Mutational analysis of a minibinder against a family 43 glycosylhydrolase

The target was a family 43 glycosylhydrolase from Paenibacillaceae, possibly a single domain of the full protein. Its site comprised the loop residues S42 and T44 to G48, the strand residues H40, L50 and R61 to K65, and outlying positions including R6, D23, Y24 and Y70.

Target sequence: MTKDIRKGDLGDGTYRNPVLAGDYADPSVLRVGDDYYMTHSSFTFAPGLLIWHSKDLVNWRPVGKALDRYIGDVRAPDFIAHEGLYYIYVPVDGKIVALTAPAPEGPWSEPVPLGLEAIDPGHVADQEGNRYLHTGGGNMTKLSNDGS

Starting sequence of the 85-residue binder: EIRLKDYELLGPFSFDGVGLTVVYDEDNNTYKVRPNSDPDSPFVRASIKDLDLEEVDDDDVAILEASFTPDNGRYRFNIILMRKR

Here is the predicted structure of the unmutated complex.
């Protein structure tokens, strides 16, 4: 296939990036100040959990990856910031793993299994700093203070 | 000539495709692939169209058009690269 599927804003002197046209599957978007970061399901492609950056939620450019090898079928992630660190919670073959990084681009840790068989993770924290992971079917699991 | 060693492999990307692992083959300055439907199979060399970068912006991100041809078809995908600092 020789089609260039990238798009970018070329009209007014704003930035250009190599934007892949198409659907990012199950995107999770994170705002950091004036910056937006996104990752998405990588399924069975590896490396995966590509990290994309945008200033406008429209034009996205790749800036990193969270997985450097095949570990299974990678589905909908949750990409969050908590107390100065960044986390991705993601089902791999239906089992939740967690990855951590000091910046949205990385370097990302090795994946840590949480021992949860679930999909559609969603991290929340309360005002006391207790951390929880919502998962499909209305489930909630309390996390350790380190996010695991 | 493009020196792939100067680029970090971010990963494959495809609209429709067979899930695969892409790795850099330093000895041959190319990429190898393996379908993840058979993760114990050996890696084989990907065919990369022209090896020229079609677009390079200020962030030095490159997208290569690649394929591999198993017995029953040809699978096309993109390889996304970012220049190492």
């Amino acid at each position: 296939m020789t089609k260039d599927i990238r798009k970018g804003d070329l009209g007014d002197g704003t930035y250009r990036n190599p934007v892949l046209a198409g659907d990012y599957a199950d995107p999770s978007v994170l705002r950091v100040g004036d910056d937006y970061y996104m990752t998405h399901s990588s399924f069975t492609f590896a490396p995966g959990l590509l990290i994309w950056h945008s200033k406008d939620l429209v034009n996205w450019r790749p800036v990193g990856k969270a997985l450097d090898r095949y570990i299974g079928d990678v589905r909908a992630p949750d990409f969050i910031a908590h107390e100065g660190l960044y986390y991705i919670y993601v089902p791999v073959d239906g089992k939740i793993v967690a990855l951590t990084a000091p910046a949205p681009e990385g370097p990302w840790s090795e994946p840590v299994p949480l021992g949860l068989e679930a999909i559609d993770p969603g991290h929340v924290a309360d005002q006391e700093g207790n951390r929880y992971l919502h998962t499909g079917g209305g489930n909630m699991t309390k996390l350790s203070n380190d996010g695991s | 000539e493009i020196r792939l060693k100067d680029y970090e492999l971010l990963g494959p990307f495809s609209f429709d495709g067979v899930g695969l692992t892409v790795v850099y083959d330093e000895d041959n300055n190319t990429y190898k692939v393996r379908p993840n439907s058979d993760p114990d199979s050996p890696f084989v060399r990907a065919s990369i169209k022209d090896l020229d970068l079609e677009e390079v912006d200020d962030d030095d991100v490159a997208i290569l058009e690649a394929s591999f041809t198993p017995d029953n078809g040809r699978y096309r995908f993109n390889i996304i690269l970012m220049r190492k600092r």

All structures and binding changes came from a computational model assessing predicted interfaces, and none was measured. Every mutation was in the binder. Each variant was made from and compared with the best design so far, called the parent.

I63M, in the binder's fourth strand, ranked about level with the parent. The isoleucine had rested against target L20, whereas the methionine only grazed it in a shifted pose. This hydrophobic contact appeared to matter little, and the mutation was not kept.

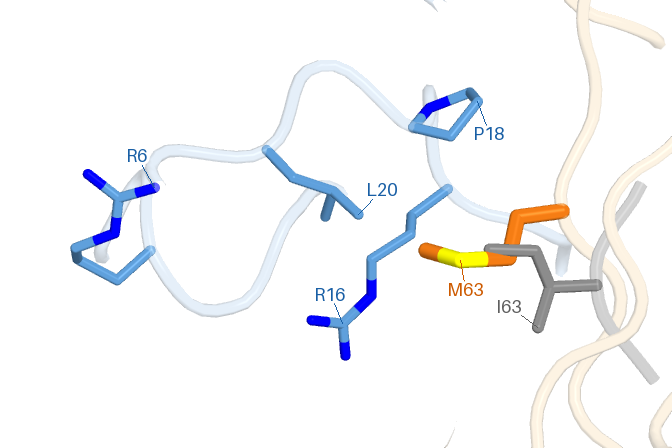
I63M near target R6, R16, P18 and L20, with the old side chain in gray, the new one in orange and target residues in blue. Throughout, dashed lines are the polar contacts of just the one model drawn; only those that persist from model to model count as bonds in the text.

G19A ranked far worse. The loop glycine had lightly brushed target T44 and F45. Alanine packed against T44, but the pose moved and neighboring binder L20 lost its backbone hydrogen bond to T44. A new salt bridge from binder D58 to target R61 did not compensate. The loop may have needed glycine's small size or backbone freedom.

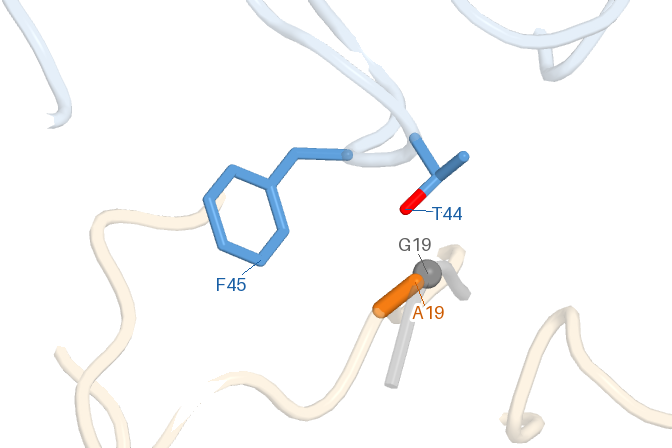
G19A beside target T44 and F45.

V18T+E65F was predicted to diminish binding sharply and could not be placed reliably on the target. In the parent, loop residue V18 had just reached target F45, and E65, in the binder's fourth strand, had no consistent partner. These sparse contacts did not explain the loss or show which mutation caused it.

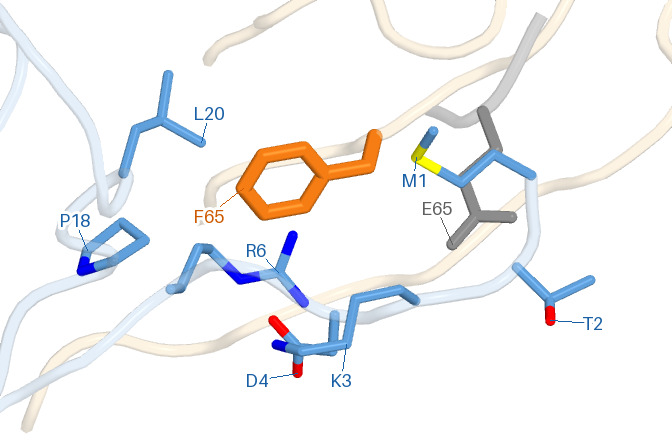
E65F laid onto the parent's pose, near target M1 to D4, R6, P18 and L20.

E65D left the ranking essentially unchanged. The shorter acid formed a salt bridge with target R6 in a shifted pose, where glutamate had made no lasting contact. The charge pair brought no evident benefit, perhaps because exposed salt bridges compete with water, and the starting design remained the parent.

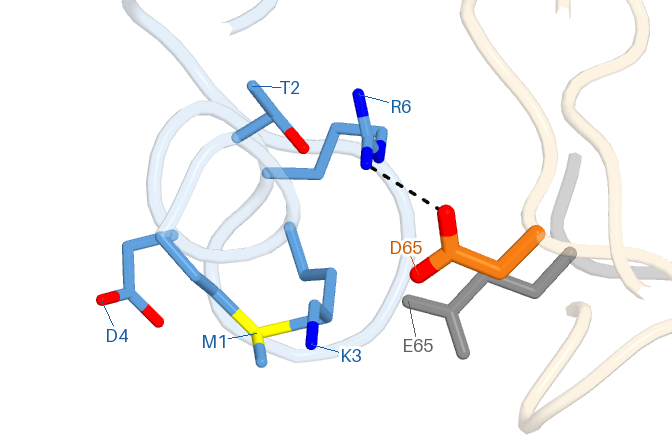
E65D near target M1 to D4 and R6.

L20R ranked much lower. Binder L20, in the second strand, had packed on target F45 and made backbone hydrogen bonds with T44 and A46. With arginine, no dependable pose emerged. A long, charged side chain was probably a poor match for this nonpolar contact.

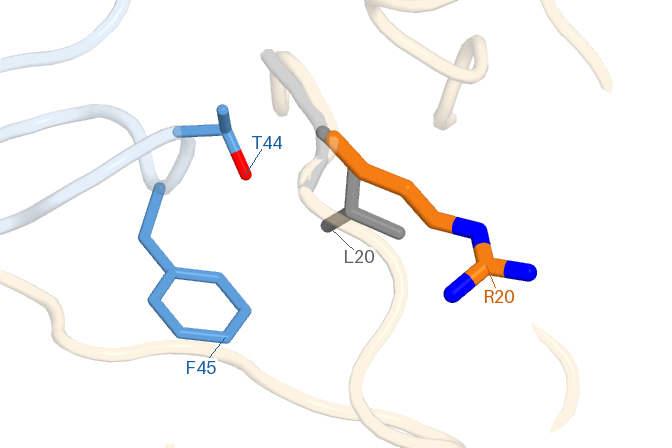
L20R beside target T44 and F45.

G19V+N36V also ranked far below the parent, with the binder's placement left uncertain. Binder N36, in a loop, had hydrogen-bonded to the backbone of target T44 and lain against Y70. Valine cannot form that side-chain bond, and at position 19 it added bulk where even alanine had been costly. Either mutation could have been responsible.

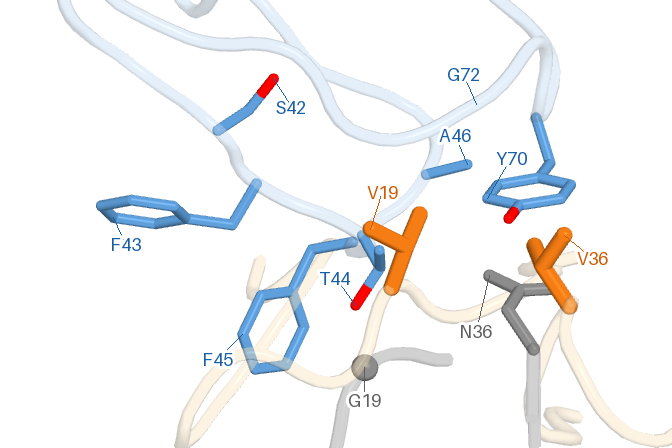
G19V+N36V laid onto the parent's pose, near target S42 to A46, Y70 and G72.

L20V+E65D was predicted to boost binding and became the new parent. Binder V20 kept the packing on target F45 and the backbone bond to A46, though not the one to T44, and binder F15 gained contact with target L20. D65 had no steady partner here. Because E65D alone had been neutral, L20V was the likelier source of the gain, although it was not tested separately. Valine is nonpolar and favors strand geometry, which may have suited this position.

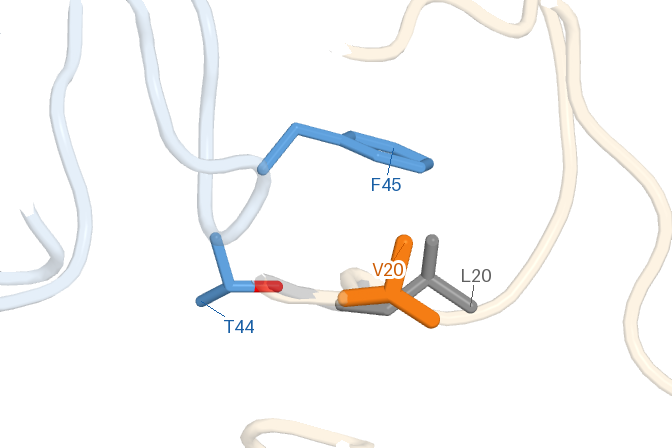
L20V beside target T44 and F45.

P12L ranked far lower and yielded no trustworthy pose. The proline, in the binder's first strand, had nestled against target F45, A46 and P47. Leucine is also hydrophobic, so the loss suggested a need for proline's compact ring or constrained backbone.

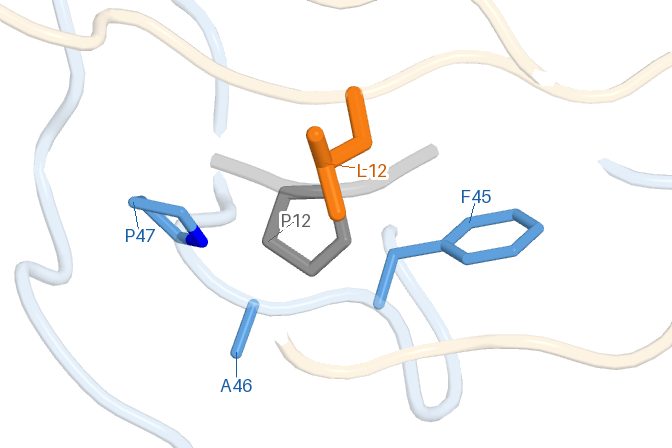
P12L beside target F45, A46 and P47.

L10F+D60N ranked much worse. Binder L10, in the first strand, had packed on target P62 and G64, and phenylalanine extended that contact to L50 and W52. However, the pose shifted, separating binder F15 from target L20 and binder I80 from target P62. In a binder loop, D60N removed a negative charge and a glancing contact with target R61. The larger ring may have displaced the binder, but the lost charge could also have contributed.

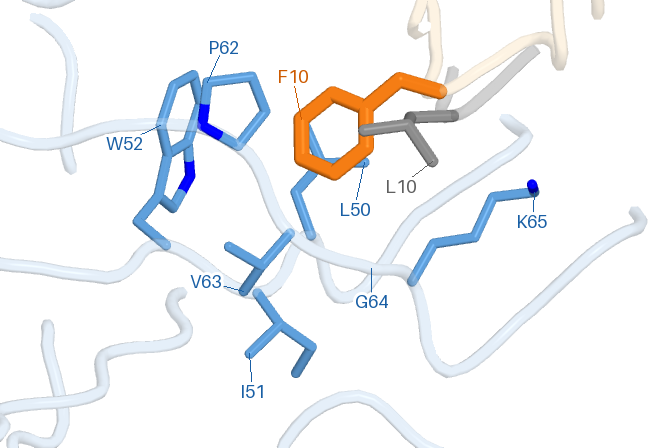
L10F near target L50 to W52 and P62 to K65.

For P70S+R83L, the model predicted greatly diminished binding. Neither binder position, one in a loop and the other in the fifth strand, contacted the target consistently before or after mutation. The pose nevertheless changed, drawing binder F13 away from target L20 and H40, and binder F15 away from target L20. An indirect effect on the binder's shape was possible, but local contacts offered no explanation.

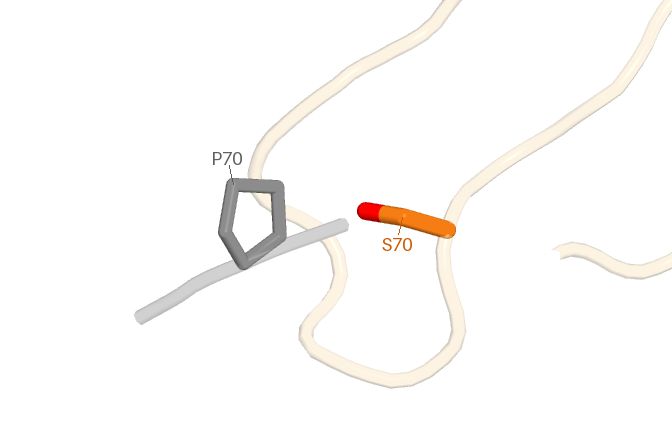
P70S with the parent laid onto the new pose, and no target residue close enough to be drawn.

G11M ranked higher and was carried forward alongside L20V+E65D. The glycine, in the first strand, had scarcely reached target P47 and L50. Methionine packed against both, as well as S42, F45 and G48. In the adjusted pose, binder L10 also met target L50, while binder F13 gave up target L20, H40 and L50. The flexible, nonpolar side chain appeared to fill a largely hydrophobic space that glycine had left open.

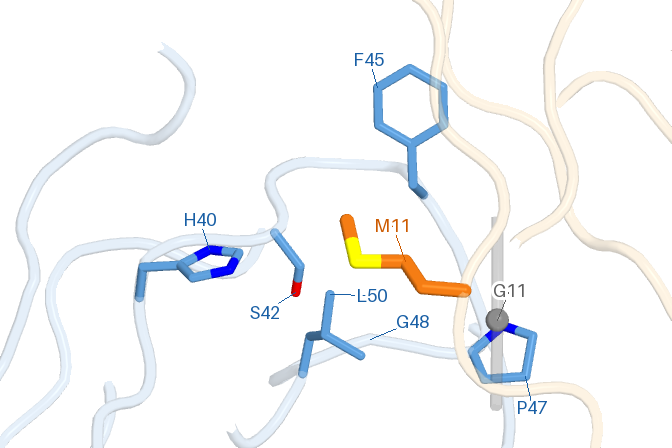
G11M among target H40, S42, F45, P47, G48 and L50.

P12E was predicted to diminish binding substantially, and the complex could not be modeled with confidence. Glutamate replaced the ring that had rested on target F45, A46 and P47. It probably forfeited that fit while bringing a charge to a nonpolar surface.

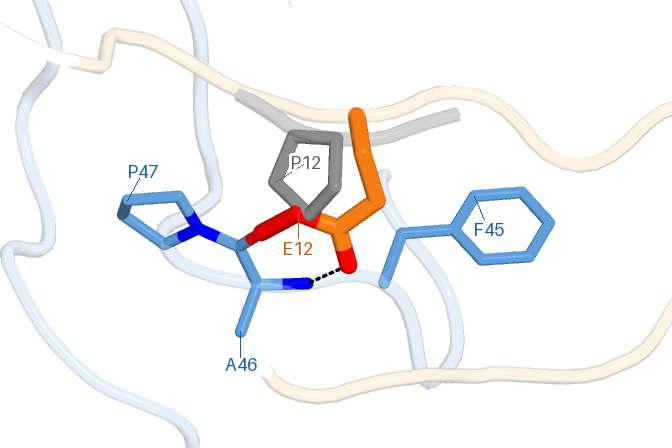
P12E beside target F45, A46 and P47.

P12V+V56T likewise ranked far worse and had no reliable pose. Binder V56, in a loop, had made no persistent target contact. Given the earlier results at position 12, losing proline's fit against target F45 to P47 was the more plausible cause, though this variant did not isolate it.

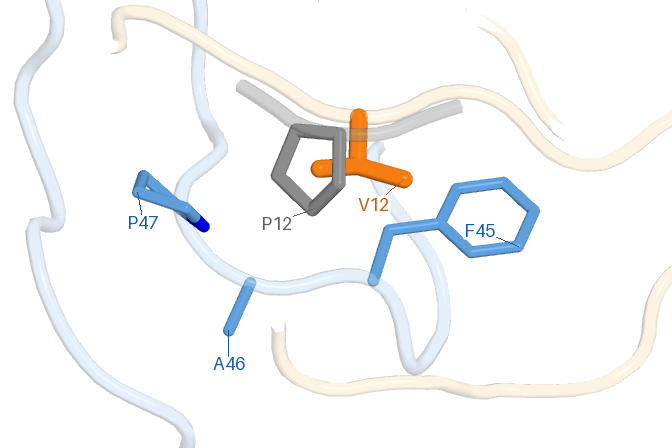
P12V beside target F45, A46 and P47.

V18I+T21S made no appreciable difference to the ranking and was not retained. Isoleucine skimmed target F45 as valine had. In the binder's second strand, T21 had packed on target A46, whereas serine only brushed A46 and Y70. Binder F15 also lost contact with target D23. These conservative mutations were tolerated together despite the looser packing.

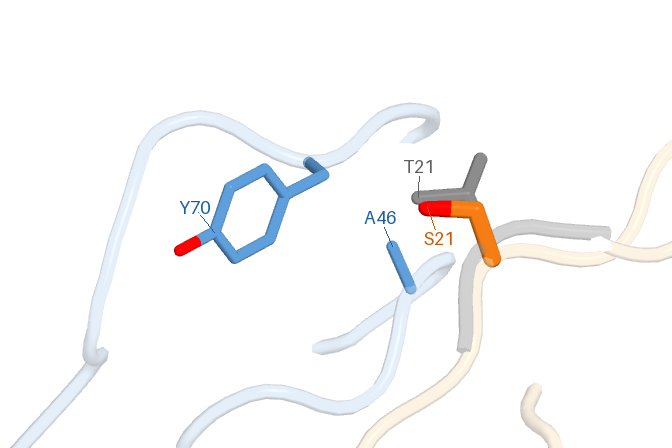
T21S near target A46 and Y70.

M11G+M82I ranked lower. Restoring glycine removed the methionine's packing across target S42, F45, P47, G48 and L50. As the pose shifted, binder L10 left target L50, and binder F13 returned to H40 and L50. In the fifth strand, I82 packed on target V63 just as M82 had. The decline therefore most likely reflected the reversal of G11M.

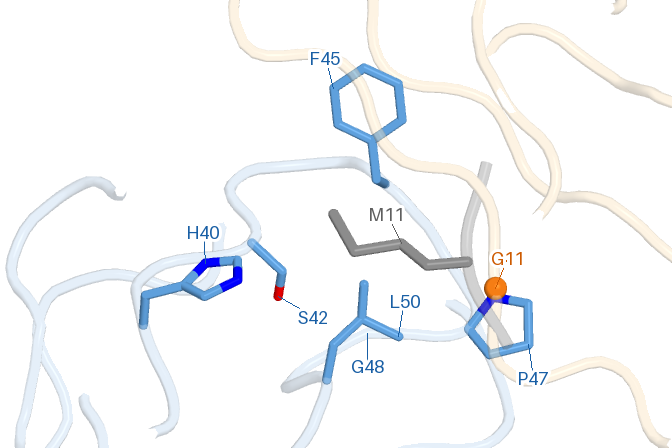
M11G among target H40, S42, F45, P47, G48 and L50.

With P12A, the binder ranked far below the parent. Alanine made only slight contact with target F45, A46 and P47, where proline had packed. Its neighbors were also affected: binder M11 lost target P47 and G48, and binder L10 lost P62 while gaining K65. Since smaller and larger replacements both fared poorly, proline seemed to supply a specific fit and to position the surrounding strand.

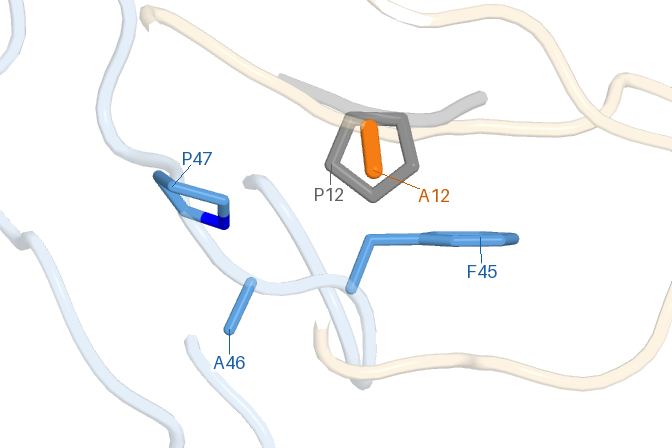
P12A beside target F45, A46 and P47.

V18L+N36L was predicted to diminish binding greatly. Binder L18 remained at the fringe of target F45. L36 packed on target T44 and Y70 but lacked asparagine's hydrogen bond to the T44 backbone. The pose moved, and binder F15 and P39 lost target D23 and Y70, respectively. Nonpolar packing may have been a poor substitute for the hydrogen bond, although an effect of V18L could not be excluded.

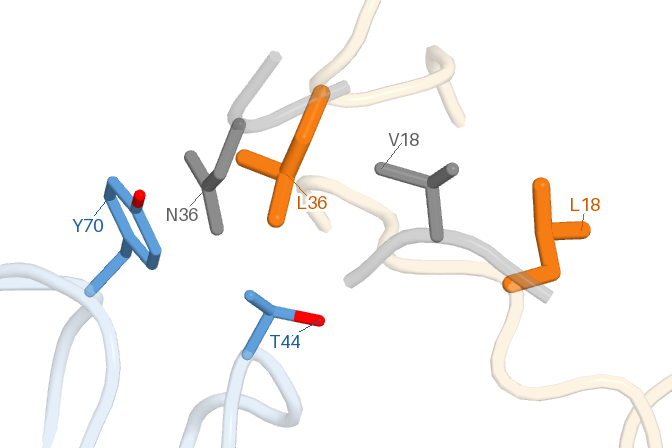
V18L+N36L near target T44 and Y70.

E55Y ranked on a par with the parent and was not adopted. Binder E55, in a loop, had formed a backbone hydrogen bond with target R6, while tyrosine merely grazed T2 and K3. In the shifted pose, binder D57 gained a salt bridge to target R61. These polar contacts appeared to be exchangeable at little cost.

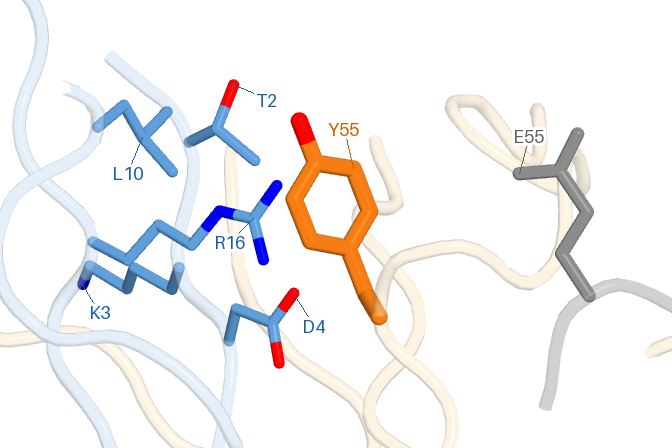
E55Y with the parent laid onto the new pose, near target T2 to D4, L10 and R16.

E8R+R34Y ranked worse, and the pose shifted. Binder E8, in the first strand, had formed a salt bridge with target K65, and arginine put a positive charge beside that lysine. In the third strand, R34Y removed only a faint contact with target Y70. Charge repulsion was the more evident explanation, but the two mutations were not separated.

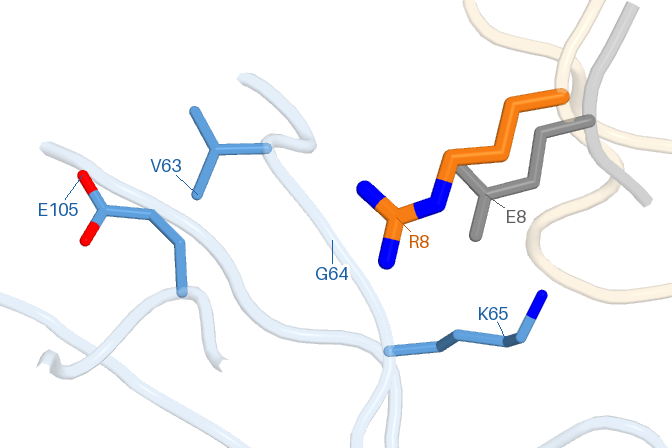
E8R near target V63, G64, K65 and E105.

The best design overall was G11M+L20V+E65D. It ranked far better than the starting design, and its interface was predicted with confidence.

Final sequence: EIRLKDYELLMPFSFDGVGVTVVYDEDNNTYKVRPNSDPDSPFVRASIKDLDLEEVDDDDVAILDASFTPDNGRYRFNIILMRKR

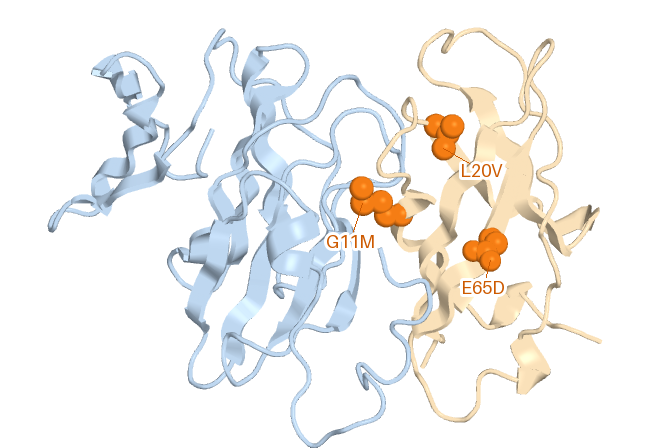
The final complex, with the target in pale blue, the binder in pale orange and the side chains that differ from the start as orange spheres.

Taken together, the predictions favored a binder that fitted closely around target F45, A46 and P47. Binder position 12 called for proline, and position 11 for a flexible hydrophobic side chain such as methionine reaching target L50. The second strand held target A46 through backbone hydrogen bonds from binder V20 and V22, with a compact nonpolar residue preferred at position 20 and glycine just before it. Less directly, the paired mutations supported keeping binder N36 for the target T44 backbone, an acid at position 8 opposite target K65, and leucine at position 10 against target P62 and G64.

The predictions argued against replacing binder P12, enlarging G19 or placing arginine at position 20, and probably against a positive charge facing target K65. Binder positions 55 and 63 tolerated the mutations tried, as did position 65 for aspartate. An added salt bridge or broader packing did not by itself ensure a higher rank, and even mutations away from the interface could be costly.